The target is an excisionase family DNA binding protein from Actinomycetaceae.

Target sequence: MTVKKPTTTDALNLSVKKFALMCDMSESTVRSLIDRGELRGIRIGTVVRIPVSEFKRLGLDSPTVREVA

Starting antibody Fv, with the heavy chain (HC) and light chain (LC) each numbered sequentially: VH: QVQLVQSGGEVKKPGASVKVSCKASGYSLLDDLLSWVRQAPGQGLEWMGWIDAEEDLINYEQKFQGRVTMTTDTSTGTAYMELRSLTSDDTAVYYCARISFIGDGDDDSRNFDVWGQGTTVTVSS VL: DIQLTQSPDSLAVSLGERATINCKSSQSLYFKLDKKNYLAWYQQKPGQPPKLLIYWASTRASGVPDRFSGSGSGTDFTLTISSLQAEDVAVYYCQQDRRYPKTFGGGTKVDIK

Every structure and binding outcome here comes from a prediction model, and none has been measured.

The first mutant swaps E to R at HC position 54, in CDR-H2, and is predicted to weaken binding severely. The glutamate forms a salt bridge with the target's K18, whereas the arginine version has no reliable bound structure. Putting a positive charge beside that lysine probably turns attraction into repulsion.

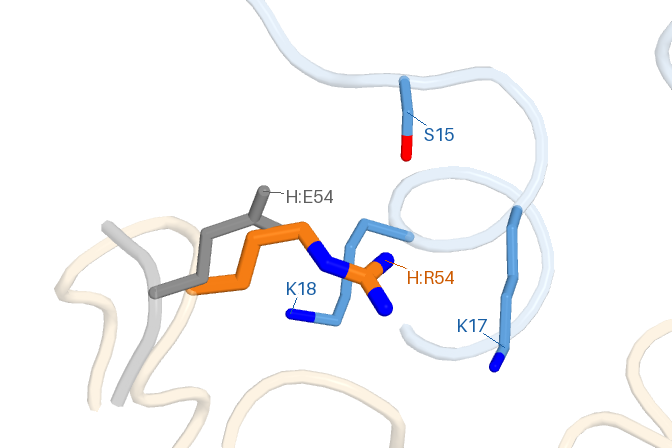
E to R at HC position 54, overlaid on the earlier pose, with the old side chain gray, the new one orange and target S15, K17 and K18 blue. Dashes in these pictures mark polar contacts in a single prediction; a bond that most other predictions lack is treated as absent in the text.

Next come three HC swaps together: L to A at position 57, F to E at position 101 and D to S at position 106. Predicted affinity is far lower. In the starting design, HC L57 rests against target L12, P63 and V65, HC F101 lies across K17, A20, L21 and E27, and the backbone of HC D106 hydrogen bonds to S28. The mutant cannot be placed with confidence. Lost hydrophobic surface is a plausible cause, though no single swap can be blamed.

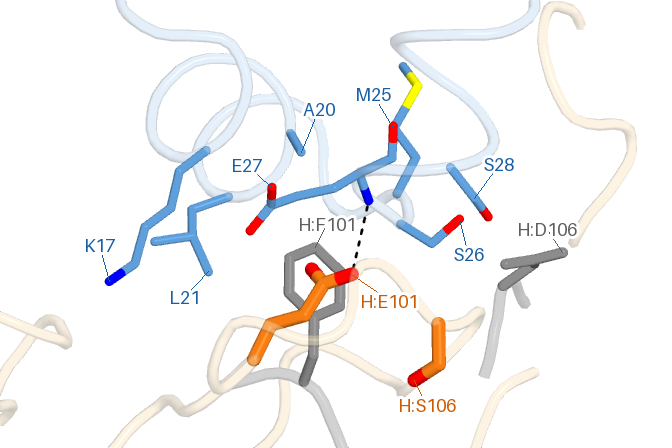
F to E at HC position 101 and D to S at HC position 106, near target K17, L21, E27 and S28.

With L to N at HC position 33, in CDR-H1, the modelled interaction gets much weaker. The leucine covers L21 and M22 on a target helix, and without it no convincing complex emerges. Asparagine is similar in size but polar, which likely makes it a poor partner for this greasy patch.

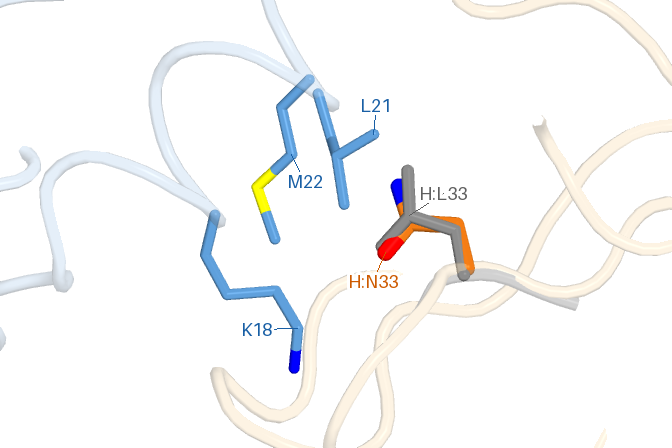
L to N at HC position 33, overlaid on the earlier pose beside target K18, L21 and M22.

Swapping L to V at HC position 57 is predicted to impair binding greatly. Leucine nestles among target L12, P63 and V65, while valine leaves the antibody's placement uncertain. Being hydrophobic is apparently not enough here, as the shorter side chain may fail to reach these loop residues.

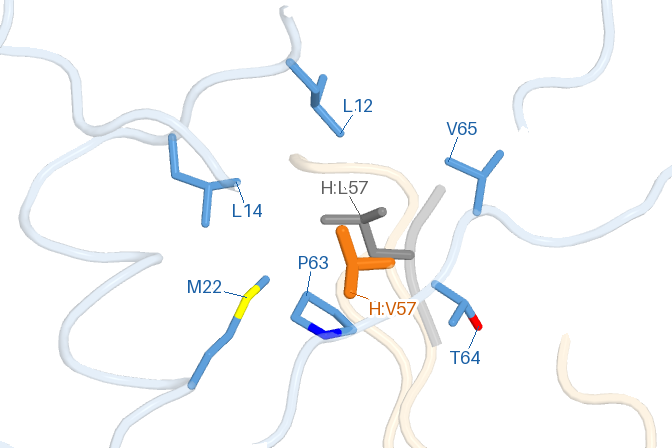
L to V at HC position 57, overlaid on the earlier pose among target L12, P63 and V65.

In CDR-H3, R to T at HC position 110 is predicted to strengthen binding. The arginine lies against target L21 and D24, with a hydrogen bond to the L21 backbone and a salt bridge to D24. Threonine touches the same residues but hydrogen bonds to the backbone of target M25 instead. Elsewhere, the LC L33 backbone gains a hydrogen bond to target R36, and LC Y38 loses its bond to the D24 backbone. A compact polar residue may fit well enough to outweigh the lost salt bridge. This mutant becomes the current lead.

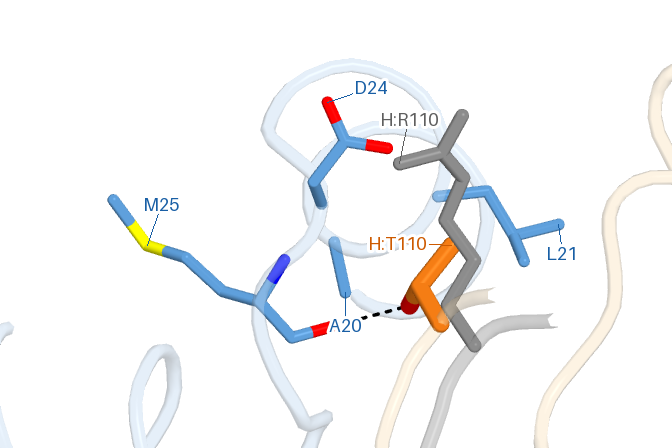
R to T at HC position 110, with target L21, D24 and M25.

On that background, F to E at HC position 101 leaves predicted affinity about the same. The ring's broad contact with the target shrinks to packing against K17, and the new carboxylate sits near the like charge of E27. LC D34 also picks up a hydrogen bond to target T29, which might offset the cost. The ring seems dispensable here, but the swap is not kept.

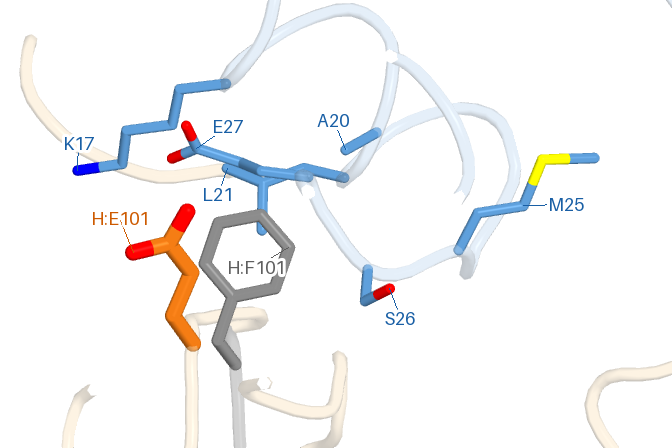
F to E at HC position 101, with target K17, A20, L21 and E27.

The modelled interaction is essentially unchanged by D to S at HC position 52. Aspartate contacts target K18 and M22 and forms a salt bridge with the lysine, to which serine offers only a hydrogen bond. However, HC E55 now makes its own salt bridge with K18, and LC D34 bonds to target T29. A neighboring acid appears able to cover for the missing one. The current lead retains its aspartate.

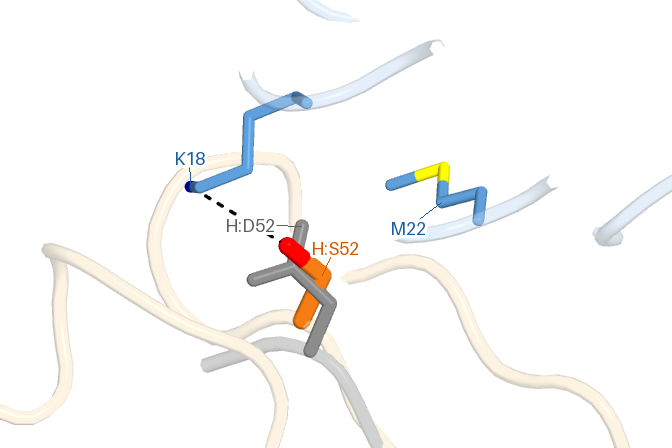
D to S at HC position 52, beside target K18 and M22.

Another mutant combines D to N at HC position 31, L to V at HC position 33 and D to F at HC position 107, and predicted affinity is dramatically lower. In the current lead, these positions supply a backbone hydrogen bond to target K17, packing against L21 and M22, and a hydrogen bond to S26, respectively. No trustworthy pose shows what replaces them. Shortening the leucine is a suspect, given the asparagine result, but either other swap could contribute.

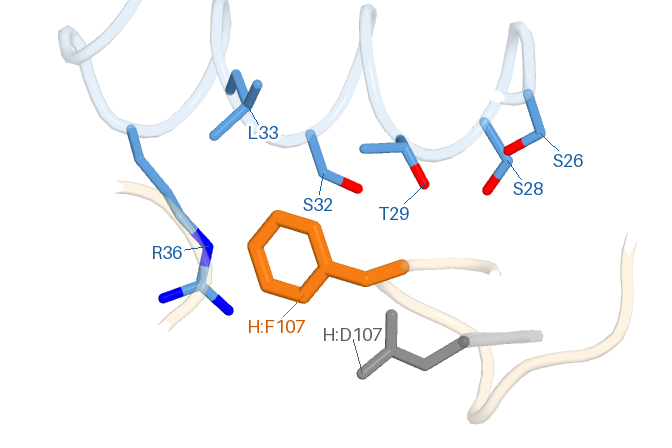
D to F at HC position 107, near target S26, S28 and T29.

Together, E to S at HC position 54, Y to E at LC position 100 and K to R at LC position 102 are predicted to weaken binding sharply. Beforehand, HC E54 pairs with target K18 and LC K102 with target D24, while LC Y100 hydrogen bonds to the target's M22 backbone and leans on D61. The mutant's binding mode is unresolved. Taking an acid away from K18 and adding one near D61 could both hurt, though the effects cannot be separated.

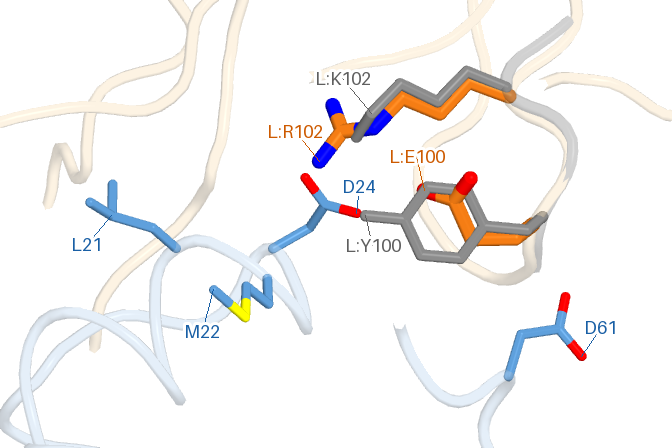
Y to E at LC position 100 and K to R at LC position 102, overlaid on the earlier pose near target M22, D24 and D61.

After D to M at HC position 32, the modelled interaction gets far weaker. The aspartate makes a salt bridge with target K17, which uncharged methionine cannot do, and the mutant finds no dependable position on the target. That suggests this charge pair helps anchor CDR-H1.

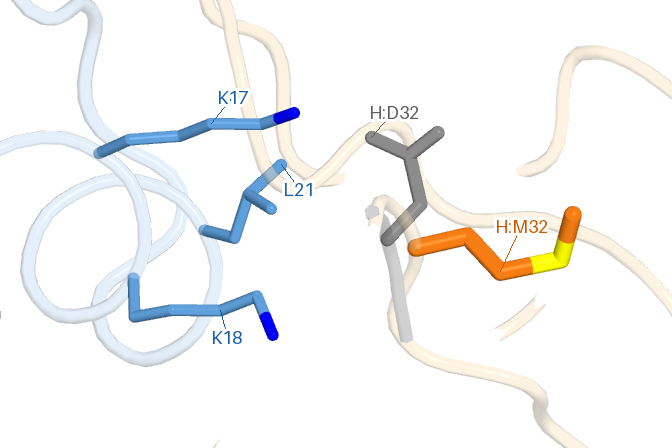
D to M at HC position 32, overlaid on the earlier pose beside target K17, K18 and L21.

Changing E to Y at HC position 55 is predicted to improve binding. The glutamate touches target L14 and forms a salt bridge with R49. Tyrosine gives up that bridge, packs against L14 and K18, and hydrogen bonds to the S15 backbone. New hydrogen bonds also link HC N59 to target D61 and LC D34 to target T29, while the one from LC L33 to target R36 goes. A ring with a polar tip seems well suited to this mix of nonpolar side chains and exposed backbone. The swap joins HC T110 in the current lead.

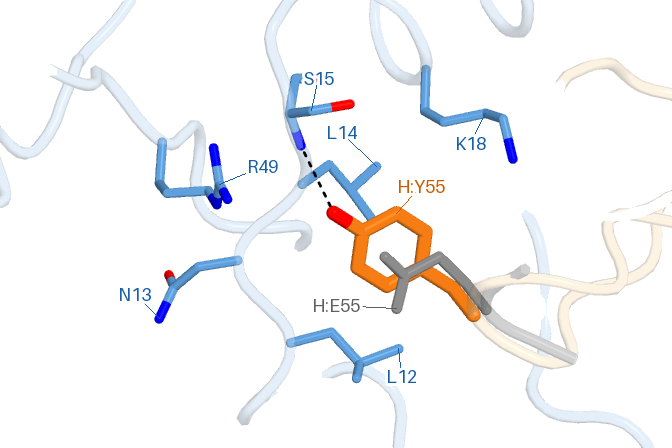
E to Y at HC position 55, with target L14, S15, K18 and R49.

With T to K at HC position 110, predicted affinity is lower. Threonine's packing against target L21 and D24 and its bond to the M25 backbone disappear, and lysine forms no lasting contact in return. HC D107 also loses its hydrogen bond to target S26, although HC I58 gains contact with T64. Since arginine trails threonine too, this spot seems to prefer a short side chain to a long positive one, despite the nearby acid.

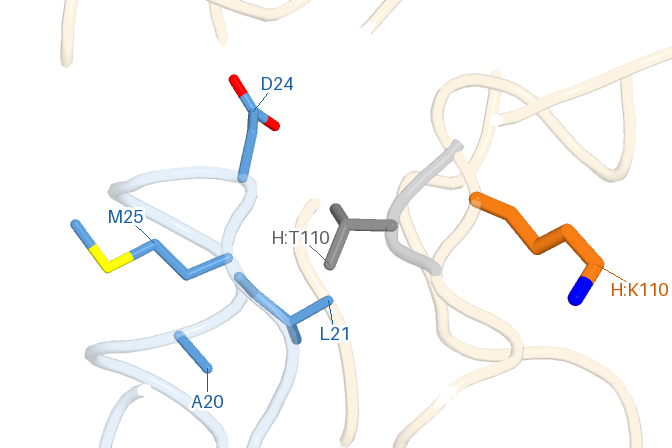
T to K at HC position 110, with target L21, D24 and M25.

Swapping Y to I at HC position 55 makes the modelled interaction much weaker. Isoleucine only grazes target L14, without tyrosine's contact with K18 or its bond to the S15 backbone. HC N59 also lets go of target D61, and HC T71 of R66. Tyrosine's advantage probably lies in its reach and hydrogen bonding more than in hydrophobicity alone.

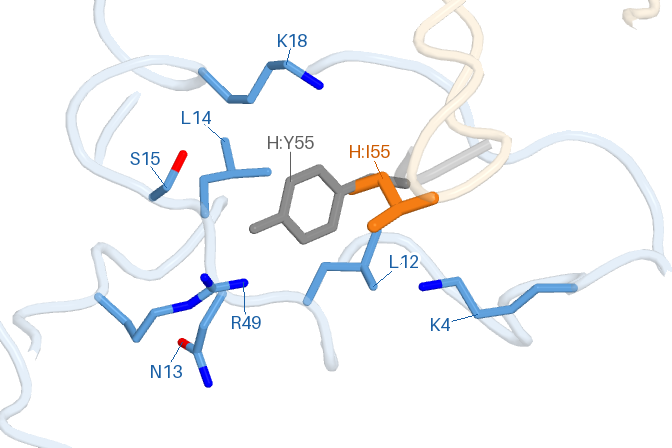
Y to I at HC position 55, with target L14, S15 and K18.

In CDR-L1, Y to F at LC position 38 makes little difference to predicted affinity. In the current lead the tyrosine just brushes target D24 and M25, and phenylalanine likewise skims D24. Around it, LC L33 gains contact with target T29 and LC D34 bonds to S26, while HC D107 releases S26 and HC T110 releases D24 and M25. These shifts may roughly cancel, and the tyrosine stays.

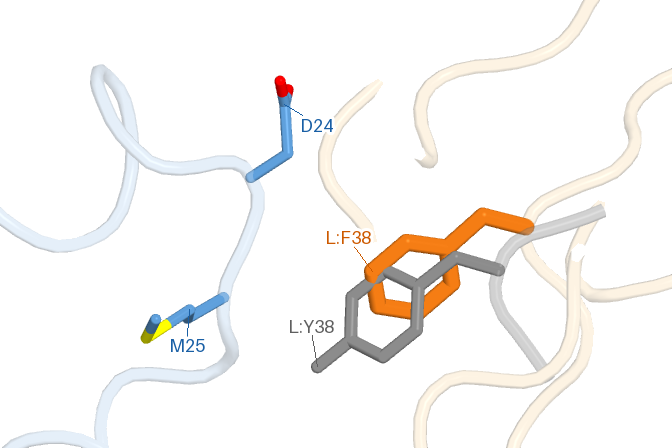
Y to F at LC position 38, beside target D24 and M25.

The next mutant carries D to E at HC position 31, Y to E at HC position 55 and T to R at HC position 110, and is predicted to impair binding heavily. HC E31 preserves the backbone bond to target K17, and HC R110 recovers its old contacts with L21 and D24. HC E55, however, only skirts target L12, N13, L14 and R49, and the hydrogen bonds from HC N59 and LC D34 are lost. Undoing both earlier gains is the likeliest explanation, although position 31 is not tested alone.

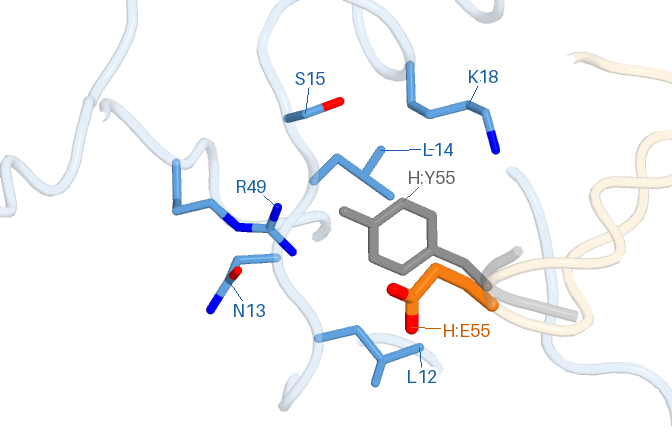
Y to E at HC position 55, with target L12, N13, L14 and R49.

Combining I to Y at HC position 58, D to E at LC position 34 and D to N at LC position 97 gives higher predicted affinity. HC Y58 keeps the backbone pairing with target T64 and the contact with R66, and now packs against T64 too. The longer LC E34 holds on to target T29 while reaching the side chain and backbone of S26. LC N97 still touches target D24, without placing a negative charge beside it.

Nearby, HC L57 gains contact with target L14, LC L33 meets T29, and the HC M70 backbone bonds to R66. Packing is lost between HC T71 and target R66, HC F101 and K17, and HC T110 and L21. Each swap makes chemical sense, but none can take individual credit, and all three enter the current lead.

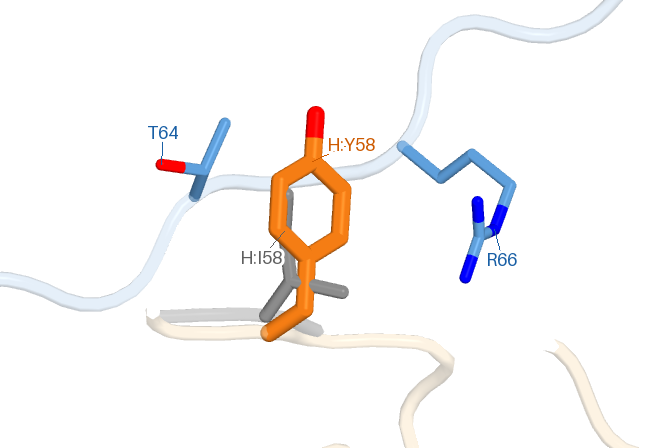
I to Y at HC position 58, with target T64 and R66.

Predicted affinity holds about steady with L to I at LC position 33. Leucine rests on the target's T29 and L33, whereas isoleucine makes only glancing contact with those residues and M25. This packing appears to contribute little, and the current lead keeps its leucine.

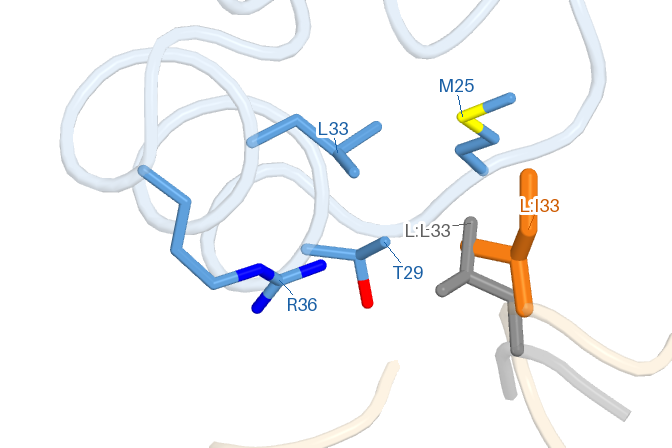
L to I at LC position 33, near the target's M25, T29 and L33.

A mutant with D to P at HC position 31, S to F at HC position 100 and F to R at HC position 101 is predicted to weaken binding greatly. The backbone hydrogen bond from HC position 31 moves from target K17 to K18, and HC F100 hardly reaches L21, much like the serine. HC R101 gives up packing against target A20, L21 and E27 and brings a positive charge close to K17.

HC D32 also loses its salt bridge to K17, and HC Y55 and HC L57 lose contact with target L12 and L14, respectively, though HC E54 and HC I102 gain some packing. Disruption around K17 is a reasonable explanation, but it cannot be pinned on one swap.

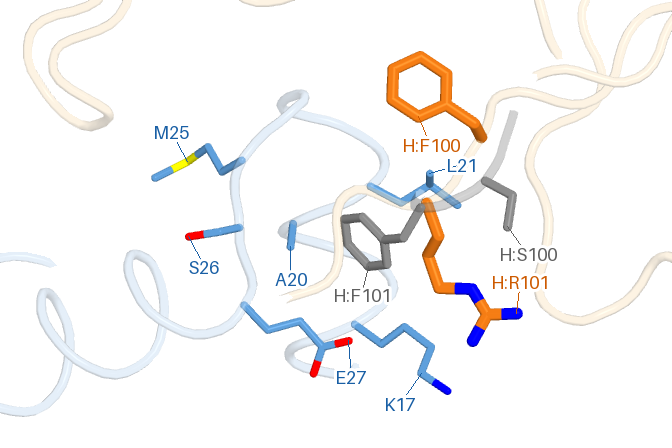
F to R at HC position 101 and S to F at HC position 100, near target K17, A20, L21 and E27.

The best design overall therefore carries E to Y at HC position 55, I to Y at HC position 58, R to T at HC position 110, D to E at LC position 34 and D to N at LC position 97. Its predicted affinity is far higher than the starting antibody's, and its interface is modelled with confidence.

Final sequence: VH: QVQLVQSGGEVKKPGASVKVSCKASGYSLLDDLLSWVRQAPGQGLEWMGWIDAEYDLYNYEQKFQGRVTMTTDTSTGTAYMELRSLTSDDTAVYYCARISFIGDGDDDSTNFDVWGQGTTVTVSS VL: DIQLTQSPDSLAVSLGERATINCKSSQSLYFKLEKKNYLAWYQQKPGQPPKLLIYWASTRASGVPDRFSGSGSGTDFTLTISSLQAEDVAVYYCQQNRRYPKTFGGGTKVDIK

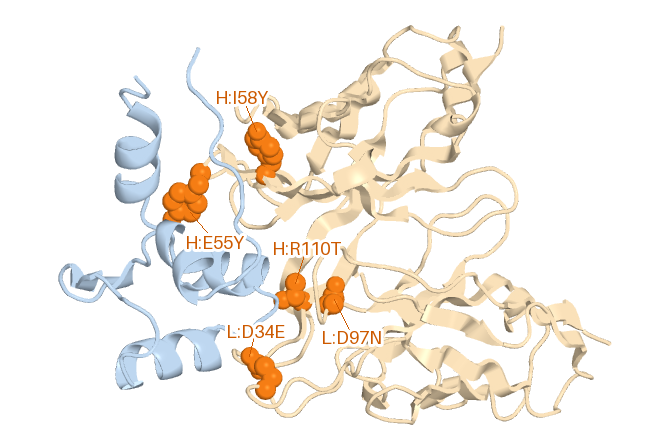
The whole final complex, with the target pale blue, the binder pale orange and the side chains that differ from the start as orange spheres.

For this target, the predictions favor acids facing K17 and K18, especially at HC positions 32 and 54. They also favor leucine at HC position 33, against target L21 and M22, and at HC position 57, against L12, P63 and V65. Tyrosine is the best residue tried at HC position 55, where it both packs and bonds to the target backbone. At HC position 110, compact threonine beats arginine and lysine, although it has no steady contact in the final model.

As a group, tyrosine at HC position 58, glutamate at LC position 34 and neutral asparagine at LC position 97 are favored as well, facing target T64 and R66, S26 and T29, and D24, respectively. HC positions 52 and 101 and LC positions 33 and 38 each tolerate the one swap tried there alone. What the predictions argue against is putting positive charge near the target's K17 and K18, removing the acid at HC position 32, making HC L33 polar, shortening HC L57, or giving up the tyrosine at HC position 55.